# Mutating a nanobody against a Coxiellaceae HesB family protein

The starting design was a 115-residue nanobody (VHH) directed at a HesB family protein from Coxiellaceae.

Target sequence: MTQAETIIEFTKAAYTHIQSLIKKRTEHSFFRLSIKKTGCSGYMYQPEIVENPKENDVLMKTAIGLSVAIDPKCLHMIKGTVVDYVKKDLGQYQLHFNNPNAIGACGCGESFHLKEE

Starting nanobody: QVQLVESGGALVQPGGSLRLSCAASGFISSAKYKRWYRQAPGKEREWVAGMISDYDGTSYEDSVKGRFTISRDDARNTVYLQMNSLKPEDTAVYYCNVGFSRSYWGQGTQVTVSS

Computed backbone of the complex, before any changes:
Amino acid sequence: MTQAETIIEFTKAAYTHIQSLIKKRTEHSFFRLSIKKTGCSGYMYQPEIVENPKENDVLMKTAIGLSVAIDPKCLHMIKGTVVDYVKKDLGQYQLHFNNPNAIGACGCGESFHLKEE
Amino acid sequence: QVQLVESGGALVQPGGSLRLSCAASGFISSAKYKRWYRQAPGKEREWVAGMISDYDGTSYEDSVKGRFTISRDDARNTVYLQMNSLKPEDTAVYYCNVGFSRSYWGQGTQVTVSS
């Protein structure tokens, strides 16, 4: 089993929300994070709840106790991200990814750009 | 509005220790996260250490784990980075980053590790 250091962190609000989703599945499920390229230098976060991580996922357990699986392709790109669960301007709550390496993001926080790929 | 001022950067010999301080103008106990970053000449800024205020969760980049410790003093509104067993590759400008509803950065403090 490959273990990586904790590279992303979660606020209490995000943890609470994600754990409620995990309990609707099985309590041994993982929060899985990956990204999808959207153009030349754009990326979109793809959070999901999975019962089984993919074969090469980097597994970690955060200090708050959340089981996380990270697609190794995105590990470096998301380094330092804090996942929050925030109320948006229209009153809806959603996951928000605060990635200190991103140079731009949509208002919803679902996509970002990196400096020079 | 929150202002952050880093201090404690210096020239030290390999194997030496430094403690960096980041003094904040706002209550850091209400921050969602507190972080240290560094940027070496010609390199991208990289995350070094982080903590979340609510439960003292800490995390570290691999190359500093076991040598660096992030901590806080909420009464003094200060975040610290204790750096031990310093190596030449730790030479960089170190930045404090604190997140509330928005993220704030300091101006940085220079750490140089050279014999």

Residues are numbered sequentially along each chain, without an antibody numbering scheme. Every structure, and every verdict on whether binding rose, fell or held, came from computation rather than experiment.

The nanobody sat on the target through CDR1, CDR2 and its framework. In CDR1, Lys32 formed a salt bridge with target Asp84. Tyr33 and Arg35 both rested on target Val82 and hydrogen-bonded to target Asn98, and Arg35 also bonded to the target's Gly80 backbone. CDR2 lay along the target's N-terminal stretch from Thr6 to Lys12, with binder Tyr55 reaching target Ala63 and Ile64. Framework Tyr37 and Trp47 covered the target's loops at Pro100 and Lys79–Gly80, respectively.

## Mutant 1: Arg35 to Ser, Ile52 to Arg, Ser59 to Gln

This combination was predicted to be very harmful, and it gave no reliable pose. Serine is probably too short to replace Arg35's hydrogen bonds to target Gly80 and Asn98. Position 52, beside target Glu9 and Phe10, also took on a long, charged side chain, so the blame could not be assigned.

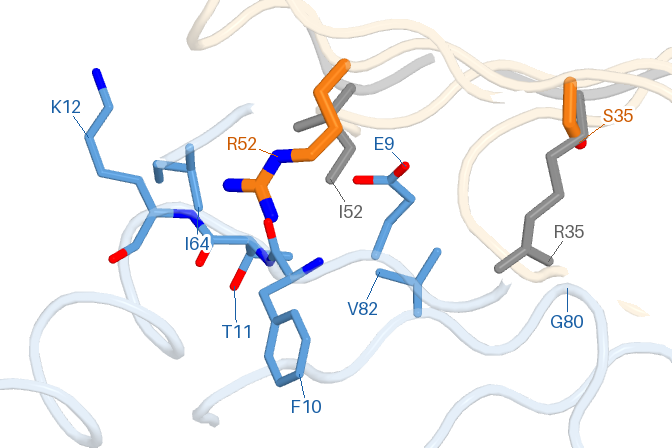
Ile52 to Arg and Arg35 to Ser, overlaid on the parent pose near target Glu9, Phe10, Gly80 and Val82, with old side chains gray, new ones orange and target residues blue. The close-ups each come from a single predicted structure, whose polar contacts are dashed; only those that persist from model to model count as bonds in the text.

## Mutant 2: Lys32 to Ser, Ile52 to Asp, Ser59 to Thr

These mutations were predicted to be harmful, leaving the binding mode uncertain. Ser32 could not form a salt bridge with target Asp84, and Asp52 would put a negative charge near target Glu9. Either might explain the loss, while the change at position 59, next to target Thr6, could not be judged separately.

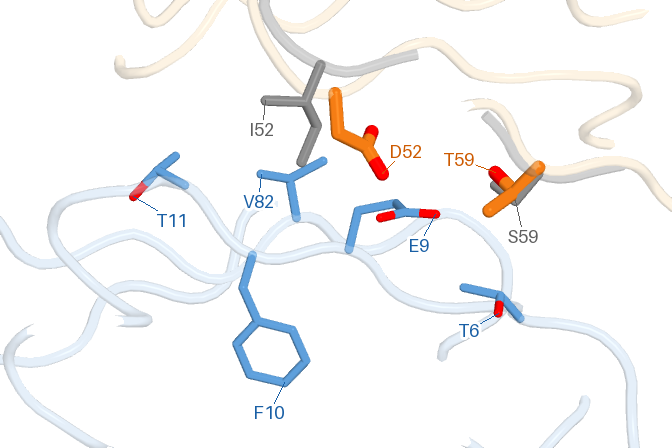
Ile52 to Asp and Ser59 to Thr, overlaid on the parent pose near target Thr6, Glu9 and Phe10.

## Mutant 3: Thr58 to Asp

The mutation was predicted to be harmless, with no gain either. Thr58, in CDR2, had only grazed target Glu9, and aspartate made no lasting contact. Nearby, binder Asp54 picked up target Thr11 while binder Ile52 lost target Phe10. The starting design remained the parent sequence.

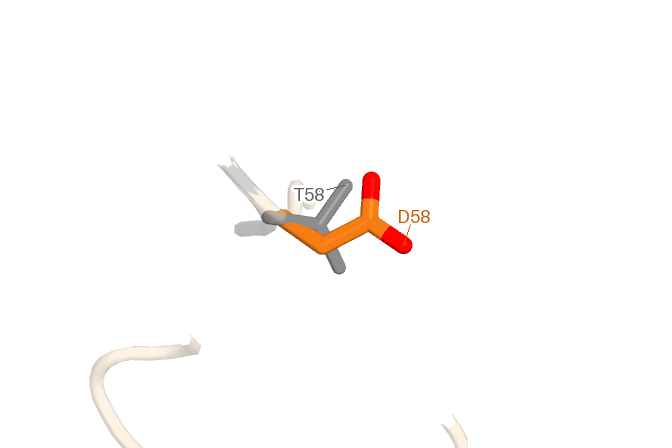
Thr58 to Asp, with the old binder overlaid on the new pose and no target residue close enough to draw.

## Mutant 4: Thr58 to Gln

Glutamine was predicted to be harmless, leaving the parent sequence in place. It exchanged a glancing contact with target Glu9 for equally faint ones with target Gln3, Glu5 and Thr6. Position 58 appeared to be a tolerant spot on the rim.

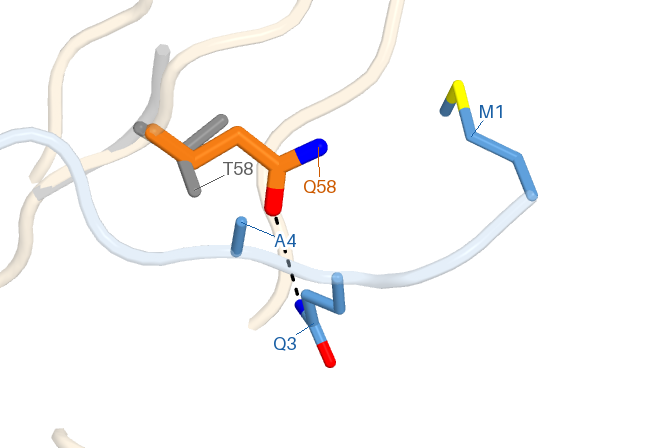
Thr58 to Gln, with the old binder overlaid on the new pose, near target Met1, Gln3 and Ala4.

## Mutant 5: Tyr33 to Pro, Asp54 to Ser, Tyr55 to Phe

The prediction for this set was harmful, and no dependable pose emerged. Proline removed the aromatic ring lying against target Val82 and Asn98 and may have distorted CDR1. The other mutations altered the binder's contacts with target Lys12 and the Phe10 backbone, so they may have contributed.

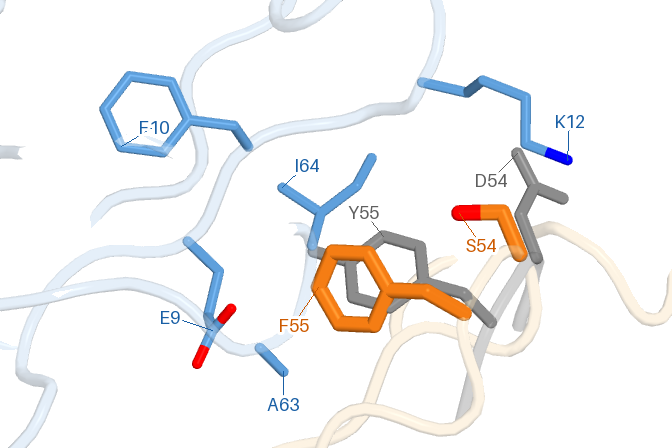
Tyr55 to Phe and Asp54 to Ser, overlaid on the parent pose near target Phe10, Lys12, Ala63 and Ile64.

## Mutant 6: Tyr33 to Arg, Thr58 to Ser

This pair was predicted to be severely harmful, with no trustworthy placement on the target. Since position 58 had tolerated other substitutions, Arg33 was the likelier cause. It brought a flexible, charged side chain to hydrophobic target Val82, close to the binder's already positive Arg35.

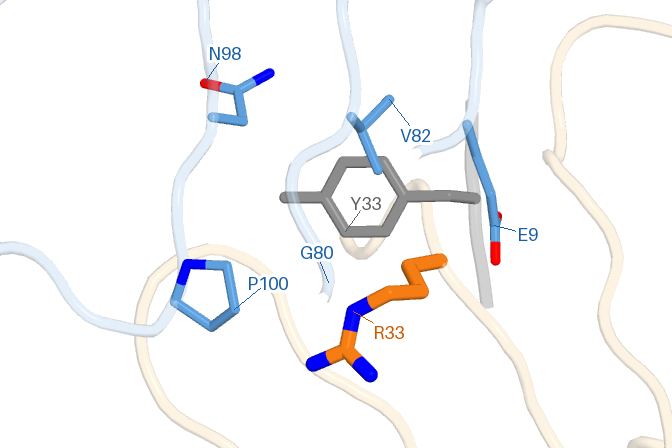
Tyr33 to Arg near target Val82, Asn98 and Pro100.

## Mutant 7: Tyr33 to Phe, Ile52 to Val, Thr58 to Arg

Together these were predicted to be very helpful, and the mutant became the parent sequence. Phe33 kept the ring against target Val82 and Asn98 while giving up the hydrogen bond to the latter. The smaller Val52 held target Glu9 but lost Phe10, and Arg58 only skimmed that same glutamate. Binder Arg45 gained a backbone hydrogen bond to target Asn101. The nanobody may have settled more comfortably, but the contacts did not clearly explain so large a gain or single out one mutation.

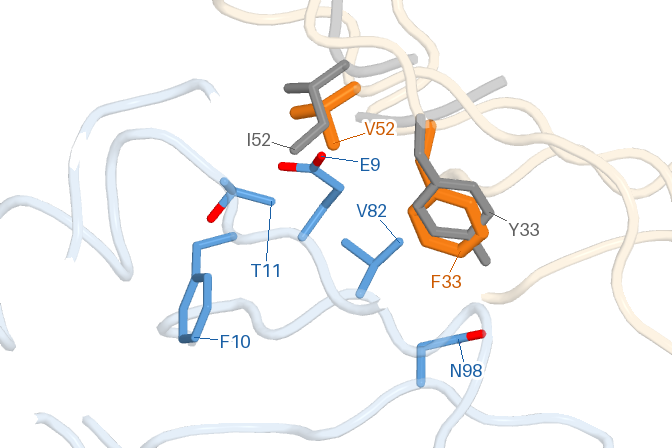
Ile52 to Val and Tyr33 to Phe near target Glu9, Phe10, Val82 and Asn98.

## Mutant 8: Ser59 to Thr

This mutation was predicted to be helpful and was carried forward. Serine had touched target Thr6 and Glu9, whereas threonine met Thr6, Ile8 and Gly80, plausibly because its extra methyl group filled space between those target loops.

The pose shifted too. Binder Trp47 reached target Pro100, binder Val52 reached target Val82, and binder Asp62 formed a salt bridge with target Lys79. In exchange, binder Phe33 left target Val82, and binder Arg45 lost its hydrogen bonds to target Pro100 and Asn101.

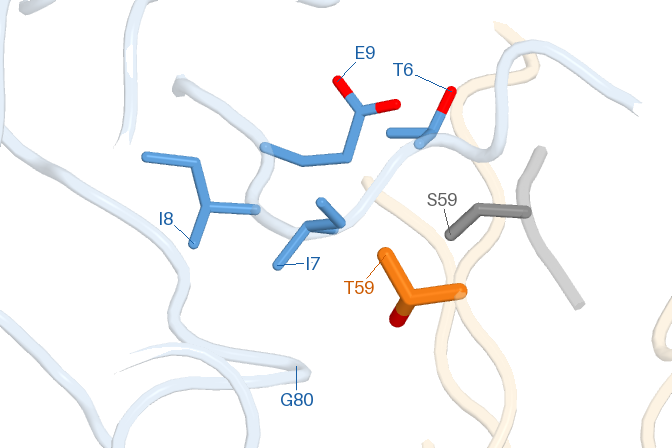
Ser59 to Thr near target Thr6, Ile8, Glu9 and Gly80.

## Mutant 9: Tyr55 to Ile, Gly57 to Phe, Thr59 to Gln

These CDR2 mutations were predicted to be highly harmful, and the pose became unreliable. Isoleucine has no hydroxyl to mimic Tyr55, which had hydrogen-bonded to target Glu9 and the Phe10 backbone. Phenylalanine added bulk where a flexible glycine had skirted target Glu9 and Ala63, and glutamine may have been too long for the space Thr59 filled.

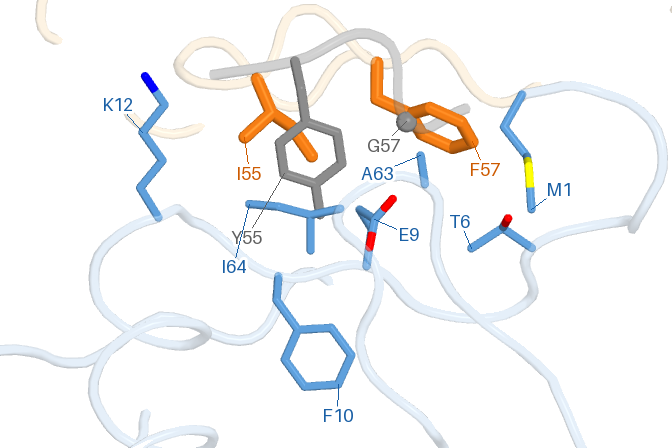
Tyr55 to Ile and Gly57 to Phe near target Glu9, Phe10, Ala63 and Ile64.

## Mutant 10: Tyr55 to Thr

On its own, this mutation was predicted to be harmless, and the parent sequence kept tyrosine. Threonine preserved the hydrogen bond to the target's Phe10 backbone but traded contacts with target Glu9, Ala63 and Ile64 for Thr11 and Lys12. Binder Val52 and Asp54 also closed in on target Thr11. The new contacts apparently offset the old, so a ring seemed unnecessary here.

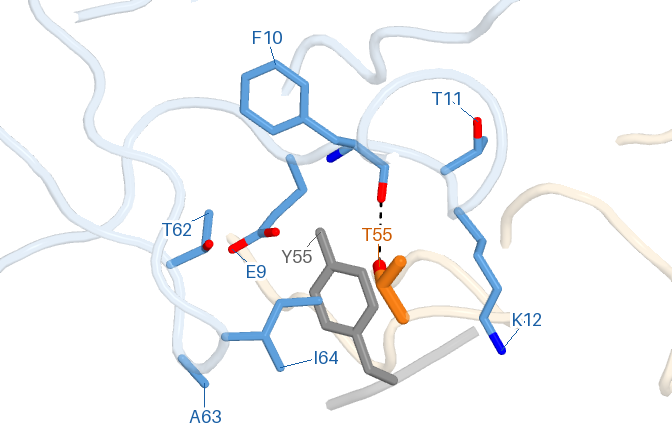
Tyr55 to Thr near target Glu9, Phe10, Thr11 and Lys12.

## Mutant 11: Phe33 to His, Arg35 to Lys, Gly57 to Ser

Though fairly conservative, this trio was predicted to be very harmful, yielding no convincing pose. Arg35 had bonded to the target's Gly80 backbone and to both the backbone and side chain of target Asn98. Lysine keeps the charge but lacks the broad guanidinium group that can span such partners. The more polar ring at position 33 and the loss of Gly57 may also have mattered.

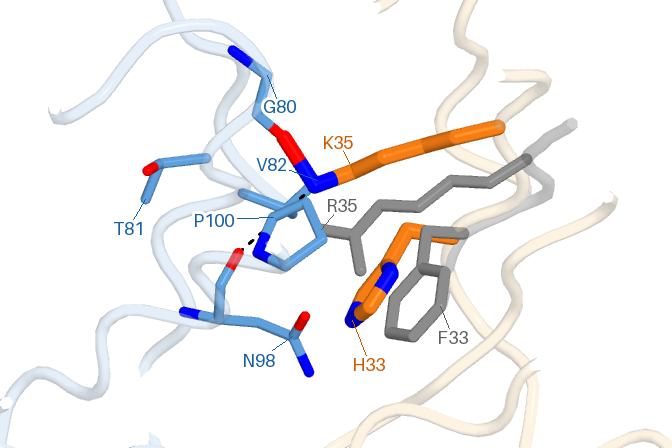
Arg35 to Lys and Phe33 to His near target Gly80, Val82, Asn98 and Pro100.

## Mutant 12: Lys32 to Trp, Tyr55 to Leu, Gly57 to Phe

A strongly harmful effect was predicted, with no well-defined complex. Tryptophan removed the charge paired with target Asp84, leucine offered no side-chain hydrogen bond near target Phe10, and phenylalanine may have crowded CDR2. Any of these could have been responsible.

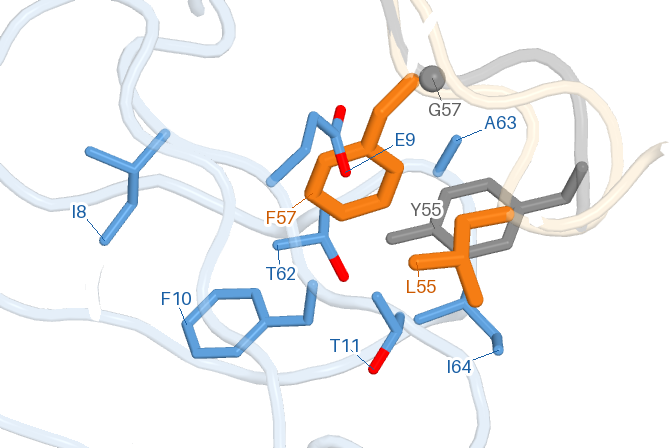
Tyr55 to Leu and Gly57 to Phe, overlaid on the parent pose near target Glu9, Phe10, Ala63 and Ile64.

## Mutant 13: Tyr55 to Thr, Gly99 to Tyr

The pair was predicted to be helpful and became the parent sequence. Thr55 again bonded to the target's Phe10 backbone and touched Thr11 and Lys12, this time retaining target Ile64. Binder Val52 and Asp54 gained target Thr11, binder Phe33 returned to target Val82, and binder Lys65 left target Glu5.

Because Thr55 alone had been neutral, Tyr99 in CDR3 seemed to make the difference, at least alongside Thr55. Glycine had made no stable contact there and tyrosine merely brushed target Asn98, so the effect may have been indirect.

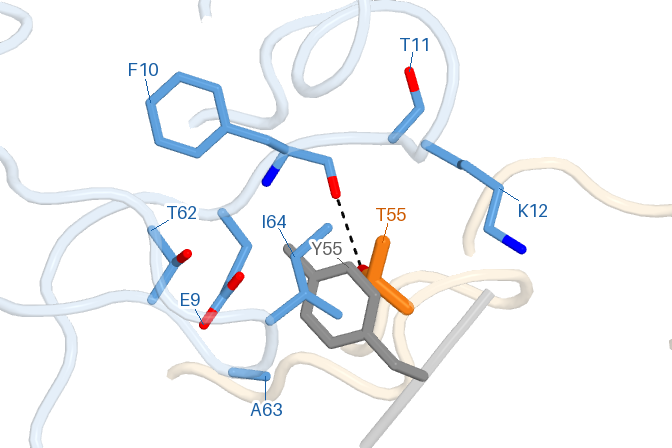
Tyr55 to Thr near target Phe10, Thr11, Lys12 and Ile64.

## Mutant 14: Phe33 to Tyr

Restoring the original tyrosine was predicted to be harmful, so phenylalanine stayed. The ring still met target Val82 and Asn98 and added Thr11, but its earlier hydrogen bond to Asn98 did not return. Binder Val52 also lost target Glu9. A hydroxyl entering the interface without a partner may have cost more than the extra contact provided.

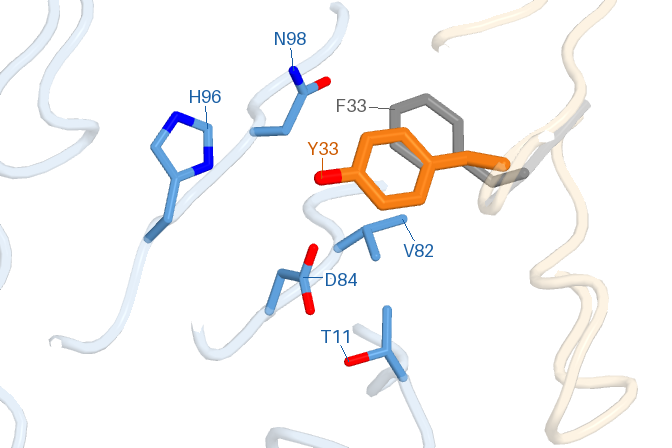
Phe33 to Tyr near target Thr11, Val82 and Asn98.

## Mutant 15: Ser30 to Asp, Asp56 to Asn, Ser103 to Asn

These mutations, one in each CDR, were predicted to be very harmful. Positions 30 and 56 had no persistent target contact before or after, and Asn103 only grazed target Asn98 and Pro100. Binder Lys65 even moved away from the like-charged target Lys79. The contacts did not explain the result.

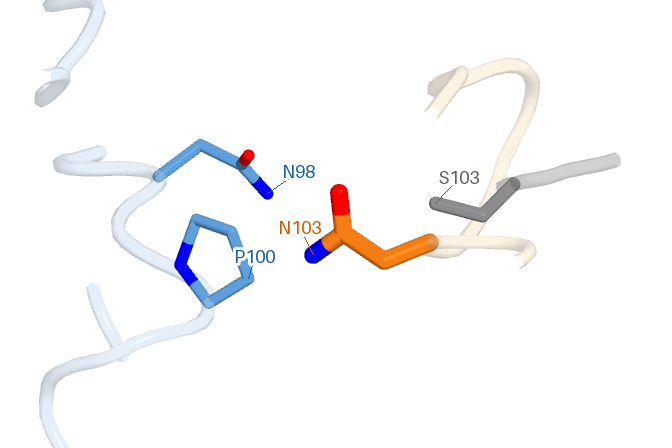
Ser103 to Asn near target Asn98 and Pro100.

## Mutant 16: Arg35 to Trp, Val52 to Ile, Arg58 to Ile

This set was predicted to be severely harmful and produced no credible pose. A rigid tryptophan was unlikely to reproduce Arg35's bonds to target Gly80 and Asn98. Isoleucine also added bulk where Val52 had nestled among target Glu9, Thr11 and Val82, while Arg58 had been only marginally in contact.

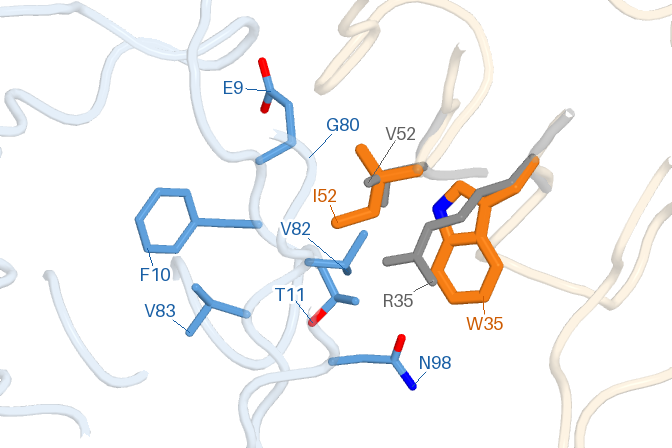
Arg35 to Trp and Val52 to Ile, overlaid on the parent pose near target Glu9, Thr11, Gly80, Val82 and Asn98.

## The final design

Mutant 13 was the best overall, with a confidently modelled interface and predicted binding far better than the starting design's. It carried Tyr33 to Phe, Ile52 to Val, Tyr55 to Thr, Thr58 to Arg, Ser59 to Thr and Gly99 to Tyr.

Final nanobody: QVQLVESGGALVQPGGSLRLSCAASGFISSAKFKRWYRQAPGKEREWVAGMVSDTDGRTYEDSVKGRFTISRDDARNTVYLQMNSLKPEDTAVYYCNVYFSRSYWGQGTQVTVSS

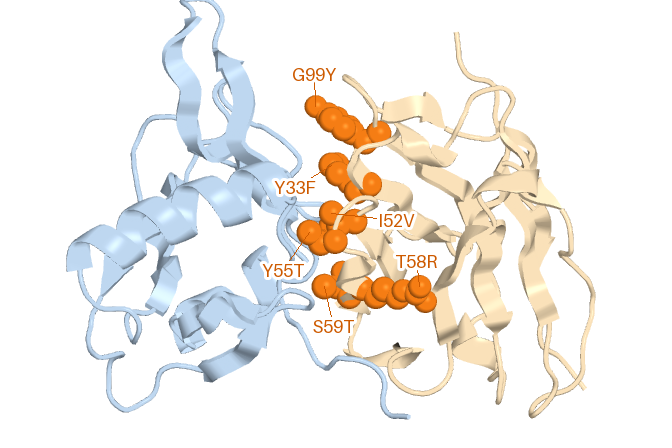
The final complex, with the target pale blue, the binder pale orange and side chains that differ from the start as orange spheres.

## What this target wants from a binder

In CDR1, the predictions favored Lys32 paired with target Asp84, phenylalanine over tyrosine at position 33 against target Val82 and Asn98, and Arg35 bridging target Gly80 and Asn98. Every mutant that replaced Lys32 or Arg35 fared worse, though each carried other mutations.

In CDR2, they favored compact side chains: Val52 among target Glu9, Thr11 and Val82, and Thr59 against target Thr6 and Ile8. Position 55 accepted tyrosine or threonine, both of which bonded to the target's Phe10 backbone, and position 58 was permissive. Tyr99 in CDR3 was favored alongside Thr55. The framework carried part of the modelled interface too, with Tyr37 and Trp47 on target Pro100 and Asp62 paired with target Lys79.

The predictions disfavored combinations that put a charge at binder positions 33 or 52, proline at 33, a nonpolar residue at 55 or glutamine at 59, or that replaced Gly57. They also cautioned against treating CDR residues with no target contact as free to change.